The target was a thioesterase family protein from Paenibacillus.

Target sequence: MTLDNEAYSVIHKRIYFKNTDAGGVVYFGNVCEFIEAGCTEWLRMHALSLKEMLDQHHIFFVMKKVEIDFLHPVYYDESIEIRTSVKRIMHYWIDFHTEIRVNGDTRYVAGNRMVPVDLLTKKPAAIPEEVYAAVKGVCRV

Starting binder: GRENIEEVILTRDENGEAVVEARFRSDKGREEIEKLLEELKGAYQEFFFDSPEKAIELFFKIVDRL

Co-folded model of the target and the binder:
């Protein structure tokens, strides 16, 4: 057992033809969609949903950068597990870690940075205080 | 919090690296503020802000939460 004190979100998804190229392998561009979905569900589960942040704080997040290691292909009809955790939180952004697994085997590994932006001004904002505190409360970051 | 900070200066050195300097009025809350200054340095390094003044403005809003 890993003594894993990290908070995770988990999404399960089956790979359909629309997700693959002619060779039956997941399009690399789909992986960004998986990453975004994982981050969204992580925040919903452990802090505030993106809708709550928009409605209550007038904040939305943008993805500033993404790094993806494609370790092994993911194929048509496989079921993936999108497993997301927080790597680091600062008042200016959240760094996430995502693993895409099939039957426990890691196929893709990713890191990304999400940045809060004020809805009206479109300028940088701080992570809302209650979100920052919630993340700190469940993570060793 | 901000009452313990006399001045914050945010610049870049000759290599383009962010430099944050702060002068404190007291040591009260200094450790927490120094952590926030490191965050500010990282945010400024990434060219997140239009200007050092805007970066410092947001920094003080965060300090006010202390």
């Amino acid at each position: 057992m890993t003594l894993d004190n990290e908070a995770y979100s988990v999404i399960h998804k089956r790979i359909y033809f629309k997700n693959t190229d002619a060779g039956g392998v997941v399009y690399f561009g789909n992986v960004c969609e998986f990453i975004e979905a994982g981050c969204t569900e992580w925040l919903r589960m452990h802090a505030l949903s993106l809708k709550e942040m928009l409605d209550q704080h007038h904040i939305f997040f943008v993805m500033k950068k993404v790094e993806i290691d494609f370790l092994h292909p993911v194929y048509y009809d496989e079921s993936i597990e999108i497993r997301t955790s927080v790597k680091r939180i600062m008042h200016y952004w959240i760094d996430f870690h995502t693993e895409i697994r099939v039957n426990g085997d890691t196929r893709y590994v990713a890191g990304n940075r999400m940045v809060p932006v004020d809805l009206l001004t479109k300028k940088p904002a701080a992570i809302p205080e209650e979100v920052y505190a919630a993340v700190k409360g469940v993570c060793r970051v | 919090g901000r009452e313990n900070i006399e001045e914050v200066i945010l610049t870049r050195d000759e290599n383009g690296e962010a430099v944050v300097e702060a002068r404190f009025r007291s040591d009260k809350g200094r450790e927490e503020i120094e952590k926030l200054l490191e965050e500010l340095k990282g945010a400024y390094q990434e060219f997140f802000f239009d200007s050092p003044e805007k970066a410092i403005e947001l920094f003080f809003k965060i300090v006010d939460r202390l």

Nothing was measured in a lab; all structures and effects came from computed predictions of the interface.

The first step, p.Gly42Glu in the binder's first helix, seemed to hurt predicted binding badly. Gly42 had only grazed the target's Trp93, and with glutamate there the binder could not be placed reliably. So faint a contact did not explain the loss. The starting design remained the parent, the best design so far and the base for the next swap.

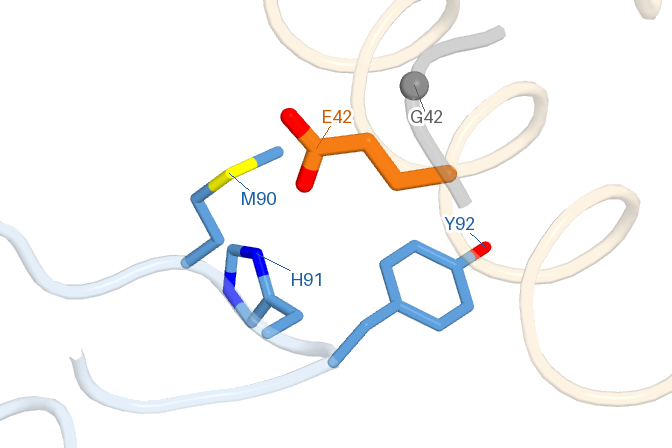
The p.Gly42Glu variant laid onto the parent's pose, with the old residue in gray, the new in orange, and target Met90, His91 and Tyr92 in blue. Each close-up shows one of several predicted models, with close polar atoms joined by dashes; only those that persist from model to model count as bonds in the text.

In the second helix, p.Ile62Leu made the binder bind worse in the prediction. Ile62 had rested against target His91, Tyr92 and Ala126, whereas the variant had no dependable pose. Leucine is the same size but branches farther from the backbone, so shape may have mattered.

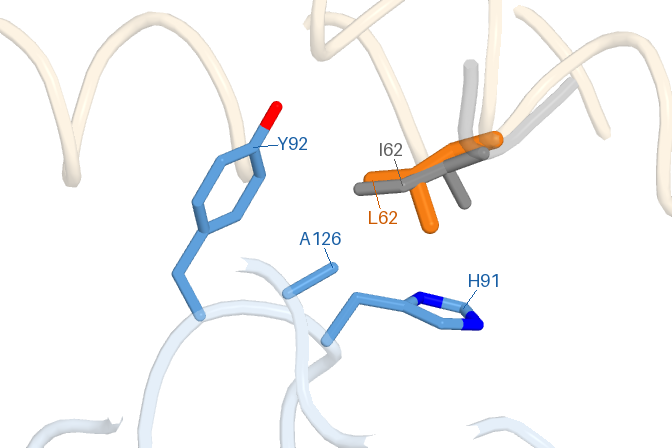
The p.Ile62Leu swap beside target His91, Tyr92 and Ala126.

The modelled grip of the p.Ala43Leu variant loosened sharply. Ala43, in the first helix, had sat against the target's Tyr92, and no convincing complex emerged with leucine. There was probably too little room for the larger side chain.

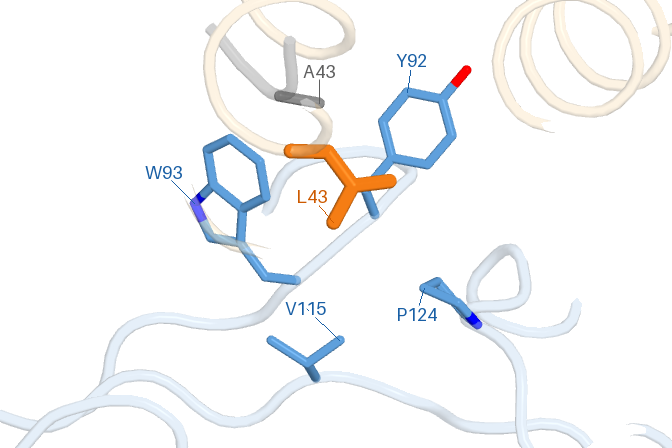
The p.Ala43Leu swap with target Tyr92, Trp93, Val115 and Pro124.

With p.Leu36Glu applied, predicted binding was greatly reduced. Leu36 had leaned from the first helix onto the target's His91, and its replacement left the binder's position uncertain. That ring appeared to favor nonpolar cover here over a carboxylate.

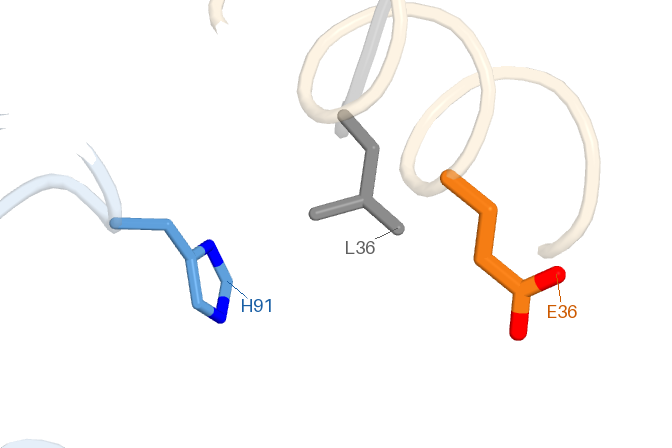
The p.Leu36Glu variant overlaid on the parent's pose near target His91.

Together, p.Asp27Tyr and p.Lys54Glu seemed to help predicted binding. Binder position 27, in a loop, made no lasting contact before or after. Lys54, in the second helix, had made none either, but Glu54 lay against the target's Lys123 and formed a salt bridge with it. Turning a like charge into an opposite one was a plausible cause, though this step could not separate the swaps. Both entered the new parent.

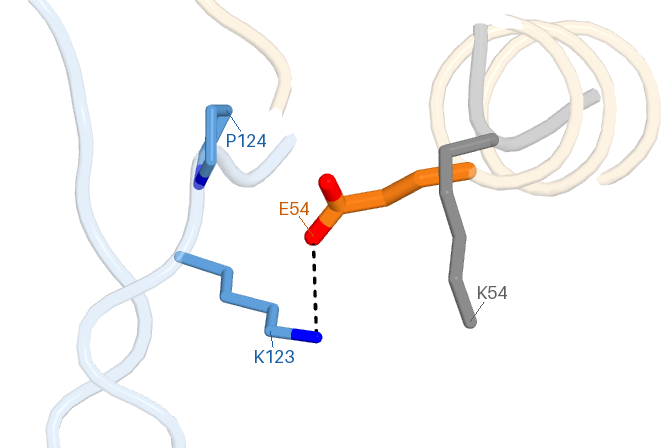
The p.Lys54Glu swap beside target Lys123 and Pro124.

Combining p.Phe49Asn with p.Ile62Ser was predicted to make the binder bind far worse. In the parent, loop residue Phe49 had touched target Tyr92 and Pro124, while Ile62 covered target His91, Tyr92 and Ala126. The variant found no clear placement. Smaller, polar side chains probably gave up hydrophobic packing, but the share due to each was unknown.

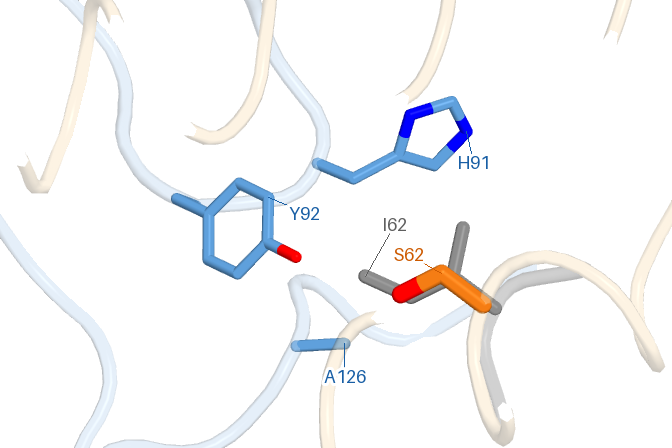
The p.Ile62Ser swap overlaid on the parent's pose, with target His91, Tyr92 and Ala126.

The computed grip of the p.Glu39Ala variant was much looser. From the first helix, Glu39 had stretched along target Met90, His91 and Tyr92, hydrogen bonding to both the backbone and side chain of that histidine. Alanine offers neither the reach nor the carboxylate, which likely explained why no trustworthy pose remained.

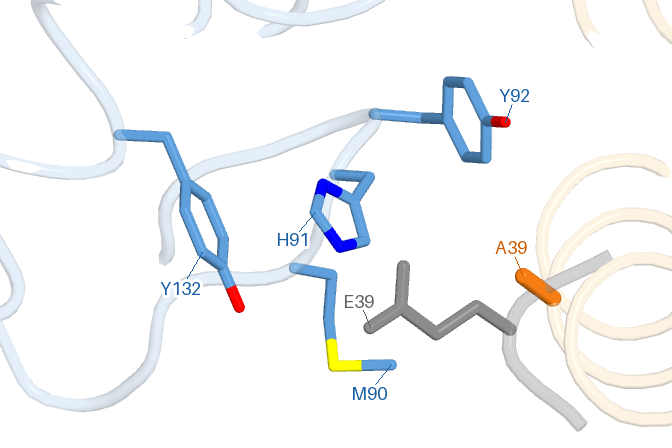
The p.Glu39Ala swap with target Met90, His91, Tyr92 and Tyr132.

With p.Gly42Glu applied to the current parent, predicted binding was enhanced. Where glycine had merely brushed target Trp93, glutamate lay against that ring and formed a salt bridge with target Arg88. The same swap had done badly before Tyr27 and Glu54 were present, so its value depended on the background. Perhaps the binder needed firmer anchoring elsewhere before it could use this charge pair. Glu42 was carried forward.

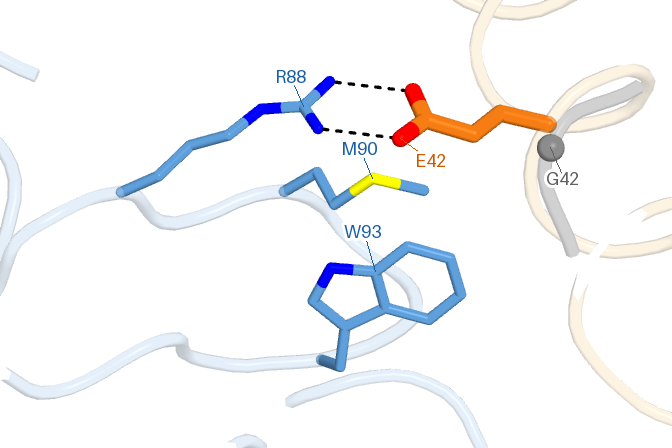
The p.Gly42Glu swap with target Arg88, Met90 and Trp93.

The loop swap p.Phe47Leu appeared to help modelled binding. Phe47 had held no consistent contact, whereas Leu47 settled against target Trp93, Val115 and Pro124. The smaller, more flexible side chain presumably fitted this hydrophobic patch well enough to outweigh the loss of contact between binder Phe49 and target Tyr92. This variant became the parent.

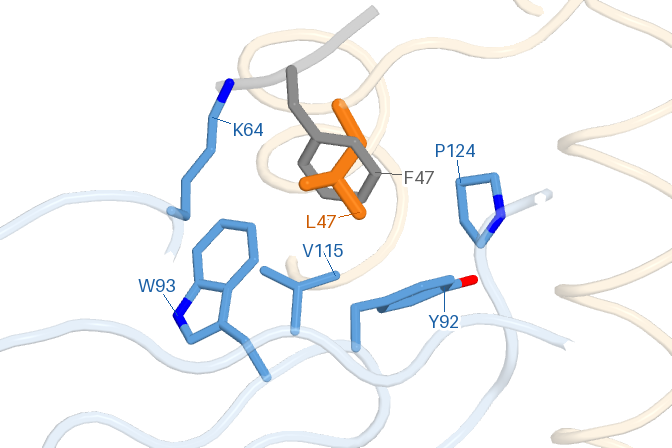
The p.Phe47Leu swap among target Lys64, Tyr92, Trp93, Val115 and Pro124.

Next along the loop, p.Phe48Glu left the binder binding about as well in the prediction. Both side chains only skimmed target Pro124, suggesting that the ring contributed little in this parent. The salt bridge from binder Glu54 to target Lys123 also disappeared, without evident net cost. The swap was not kept.

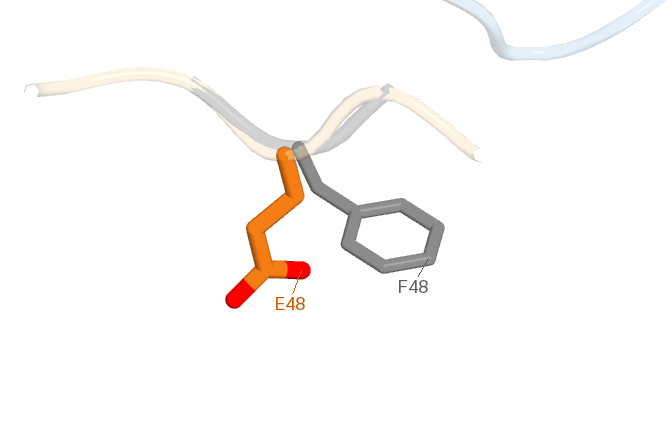
The p.Phe48Glu swap, with no target residue near enough to draw.

The predicted grip of the variant carrying p.Leu40Phe and p.Phe59Glu loosened greatly. Leu40 in the first helix and Phe59 in the second had each lightly touched target Tyr92, and the variant could not be positioned with confidence. Those slight contacts explained little. Added bulk or charge might have disturbed the binder's own packing, but neither swap was tested alone.

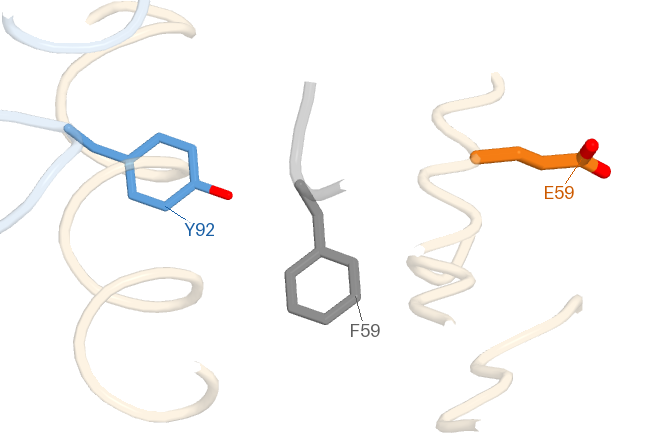
The p.Phe59Glu swap overlaid on the parent's pose near target Tyr92.

With the reversion p.Tyr27Asp applied, computed binding was essentially maintained. Neither residue engaged the target steadily from this loop, which pointed to p.Lys54Glu as the likelier source of the earlier paired gain. The parent kept Tyr27.

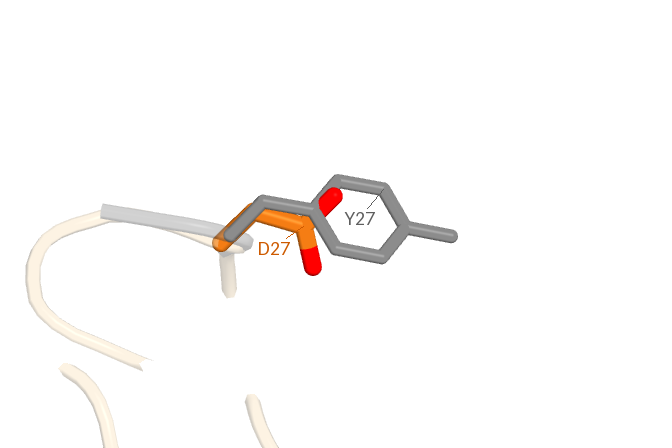
The p.Tyr27Asp swap, with no target residue in drawing range.

Repeated on the present parent, p.Glu39Ala again seemed to hurt predicted binding severely. Glu39 had still spanned target Met90 to Tyr92 and hydrogen bonded to His91, and without it the pose was again unreliable. The contacts gained at binder positions 42 and 47 apparently could not compensate.

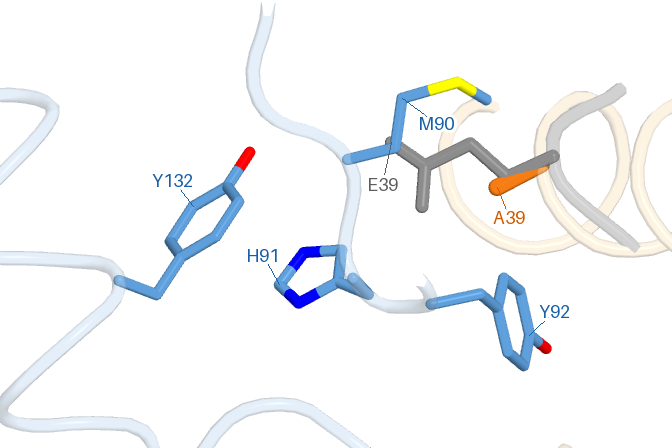
The p.Glu39Ala swap beside target Met90, His91, Tyr92 and Tyr132.

At the binder's amino terminus, p.Gly1Ser made no real difference to how it was expected to bind. Neither glycine nor serine kept in touch with the target, and the parent stayed as it was.

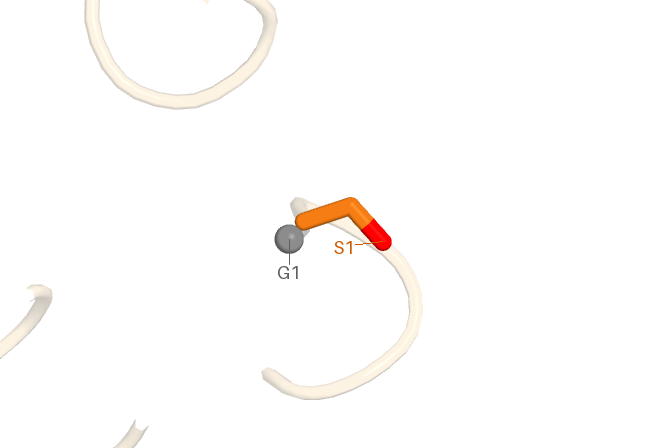
The p.Gly1Ser swap, with no target residue close enough to show.

The modelled grip of the variant with p.Leu47Gln and p.Ile62Leu slackened markedly. Gln47 gave up the loop's hold on target Trp93, Val115 and Pro124 and only grazed target Lys64. Leu62 retained isoleucine's partners, target His91, Tyr92 and Ala126. Binder Phe48 and Phe49 regained contact with target Val115 and Tyr92, respectively, without rescuing the design. The contacts implicated the polar glutamine, but p.Ile62Leu had already done harm alone, so both may have contributed.

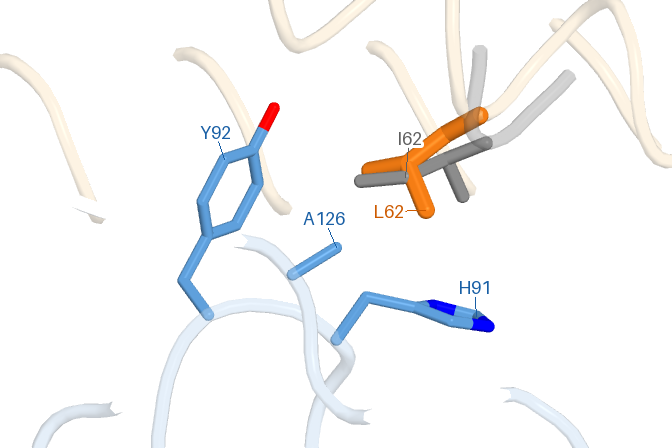
The p.Ile62Leu swap with target His91, Tyr92 and Ala126.

With p.Ala43Glu applied, expected binding was strongly reduced. Alanine's contact with target Tyr92 gave way to an unresolved pose. Since both nonpolar leucine and charged glutamate had fared badly at this first-helix site, excess size was the simplest shared explanation.

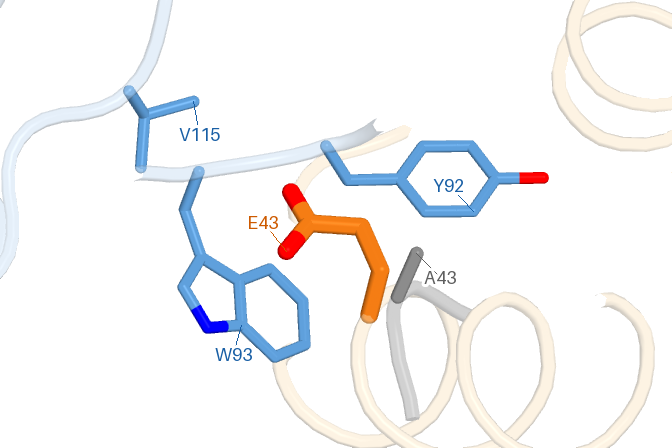
The p.Ala43Glu swap with target Tyr92, Trp93 and Val115.

In the binder's first strand, p.Thr11Ser seemed not to matter for predicted binding. Neither side chain had a stable target contact, so the lost methyl group presumably played no part at the interface. The swap was not retained.

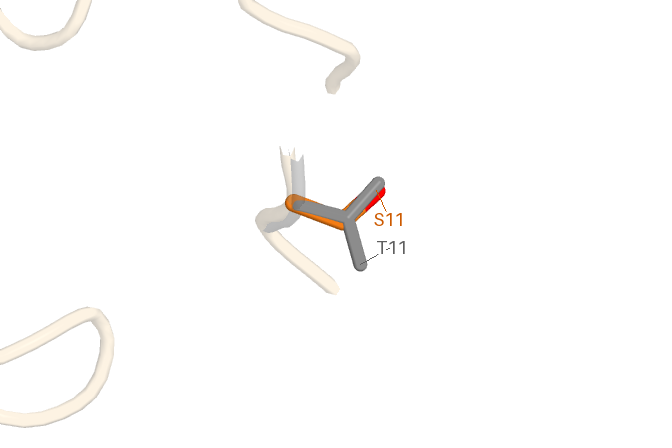
The p.Thr11Ser swap, with no target residue near enough to appear.

The best design overall carried p.Asp27Tyr, p.Gly42Glu, p.Phe47Leu and p.Lys54Glu. It ranked far above the start, and its interface was predicted with confidence.

Final binder: GRENIEEVILTRDENGEAVVEARFRSYKGREEIEKLLEELKEAYQELFFDSPEEAIELFFKIVDRL

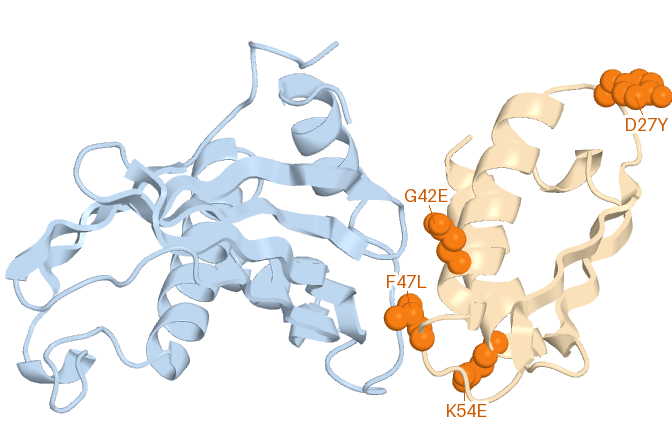
The whole final complex, with the target in pale blue, the binder in pale orange and the side chains that differ from the start as orange spheres.

The predictions favored a binder that fitted closely around the target's His91 and Tyr92 loop, using nonpolar Leu36, hydrogen-bonding Glu39, small Ala43 and beta-branched Ile62. They preferred leucine to phenylalanine at binder position 47, against target Trp93, Val115 and Pro124. Binder Phe49 and Leu58 extended the hydrophobic cover of that proline, although neither was varied alone.

Around this center, the favored design met basic target residues with acidic ones: binder Glu42 paired with target Arg88, and binder Asp50 and Glu54 with target Lys123. Glu42 helped in only one of two backgrounds and would need rechecking in any other. Binder Glu46 and Arg65, both untested, added hydrogen bonds to target Lys64 and the backbone of target Ile127, respectively.

The predictions argued against bulk at binder position 43, an acid at 36, alanine at 39 and even leucine at 62. On the less direct evidence of paired swaps, they also discouraged polar residues at 47, 49 and 62, and Phe40 together with Glu59. The swaps tried singly at binder positions 1, 11, 27 and 48 made little difference.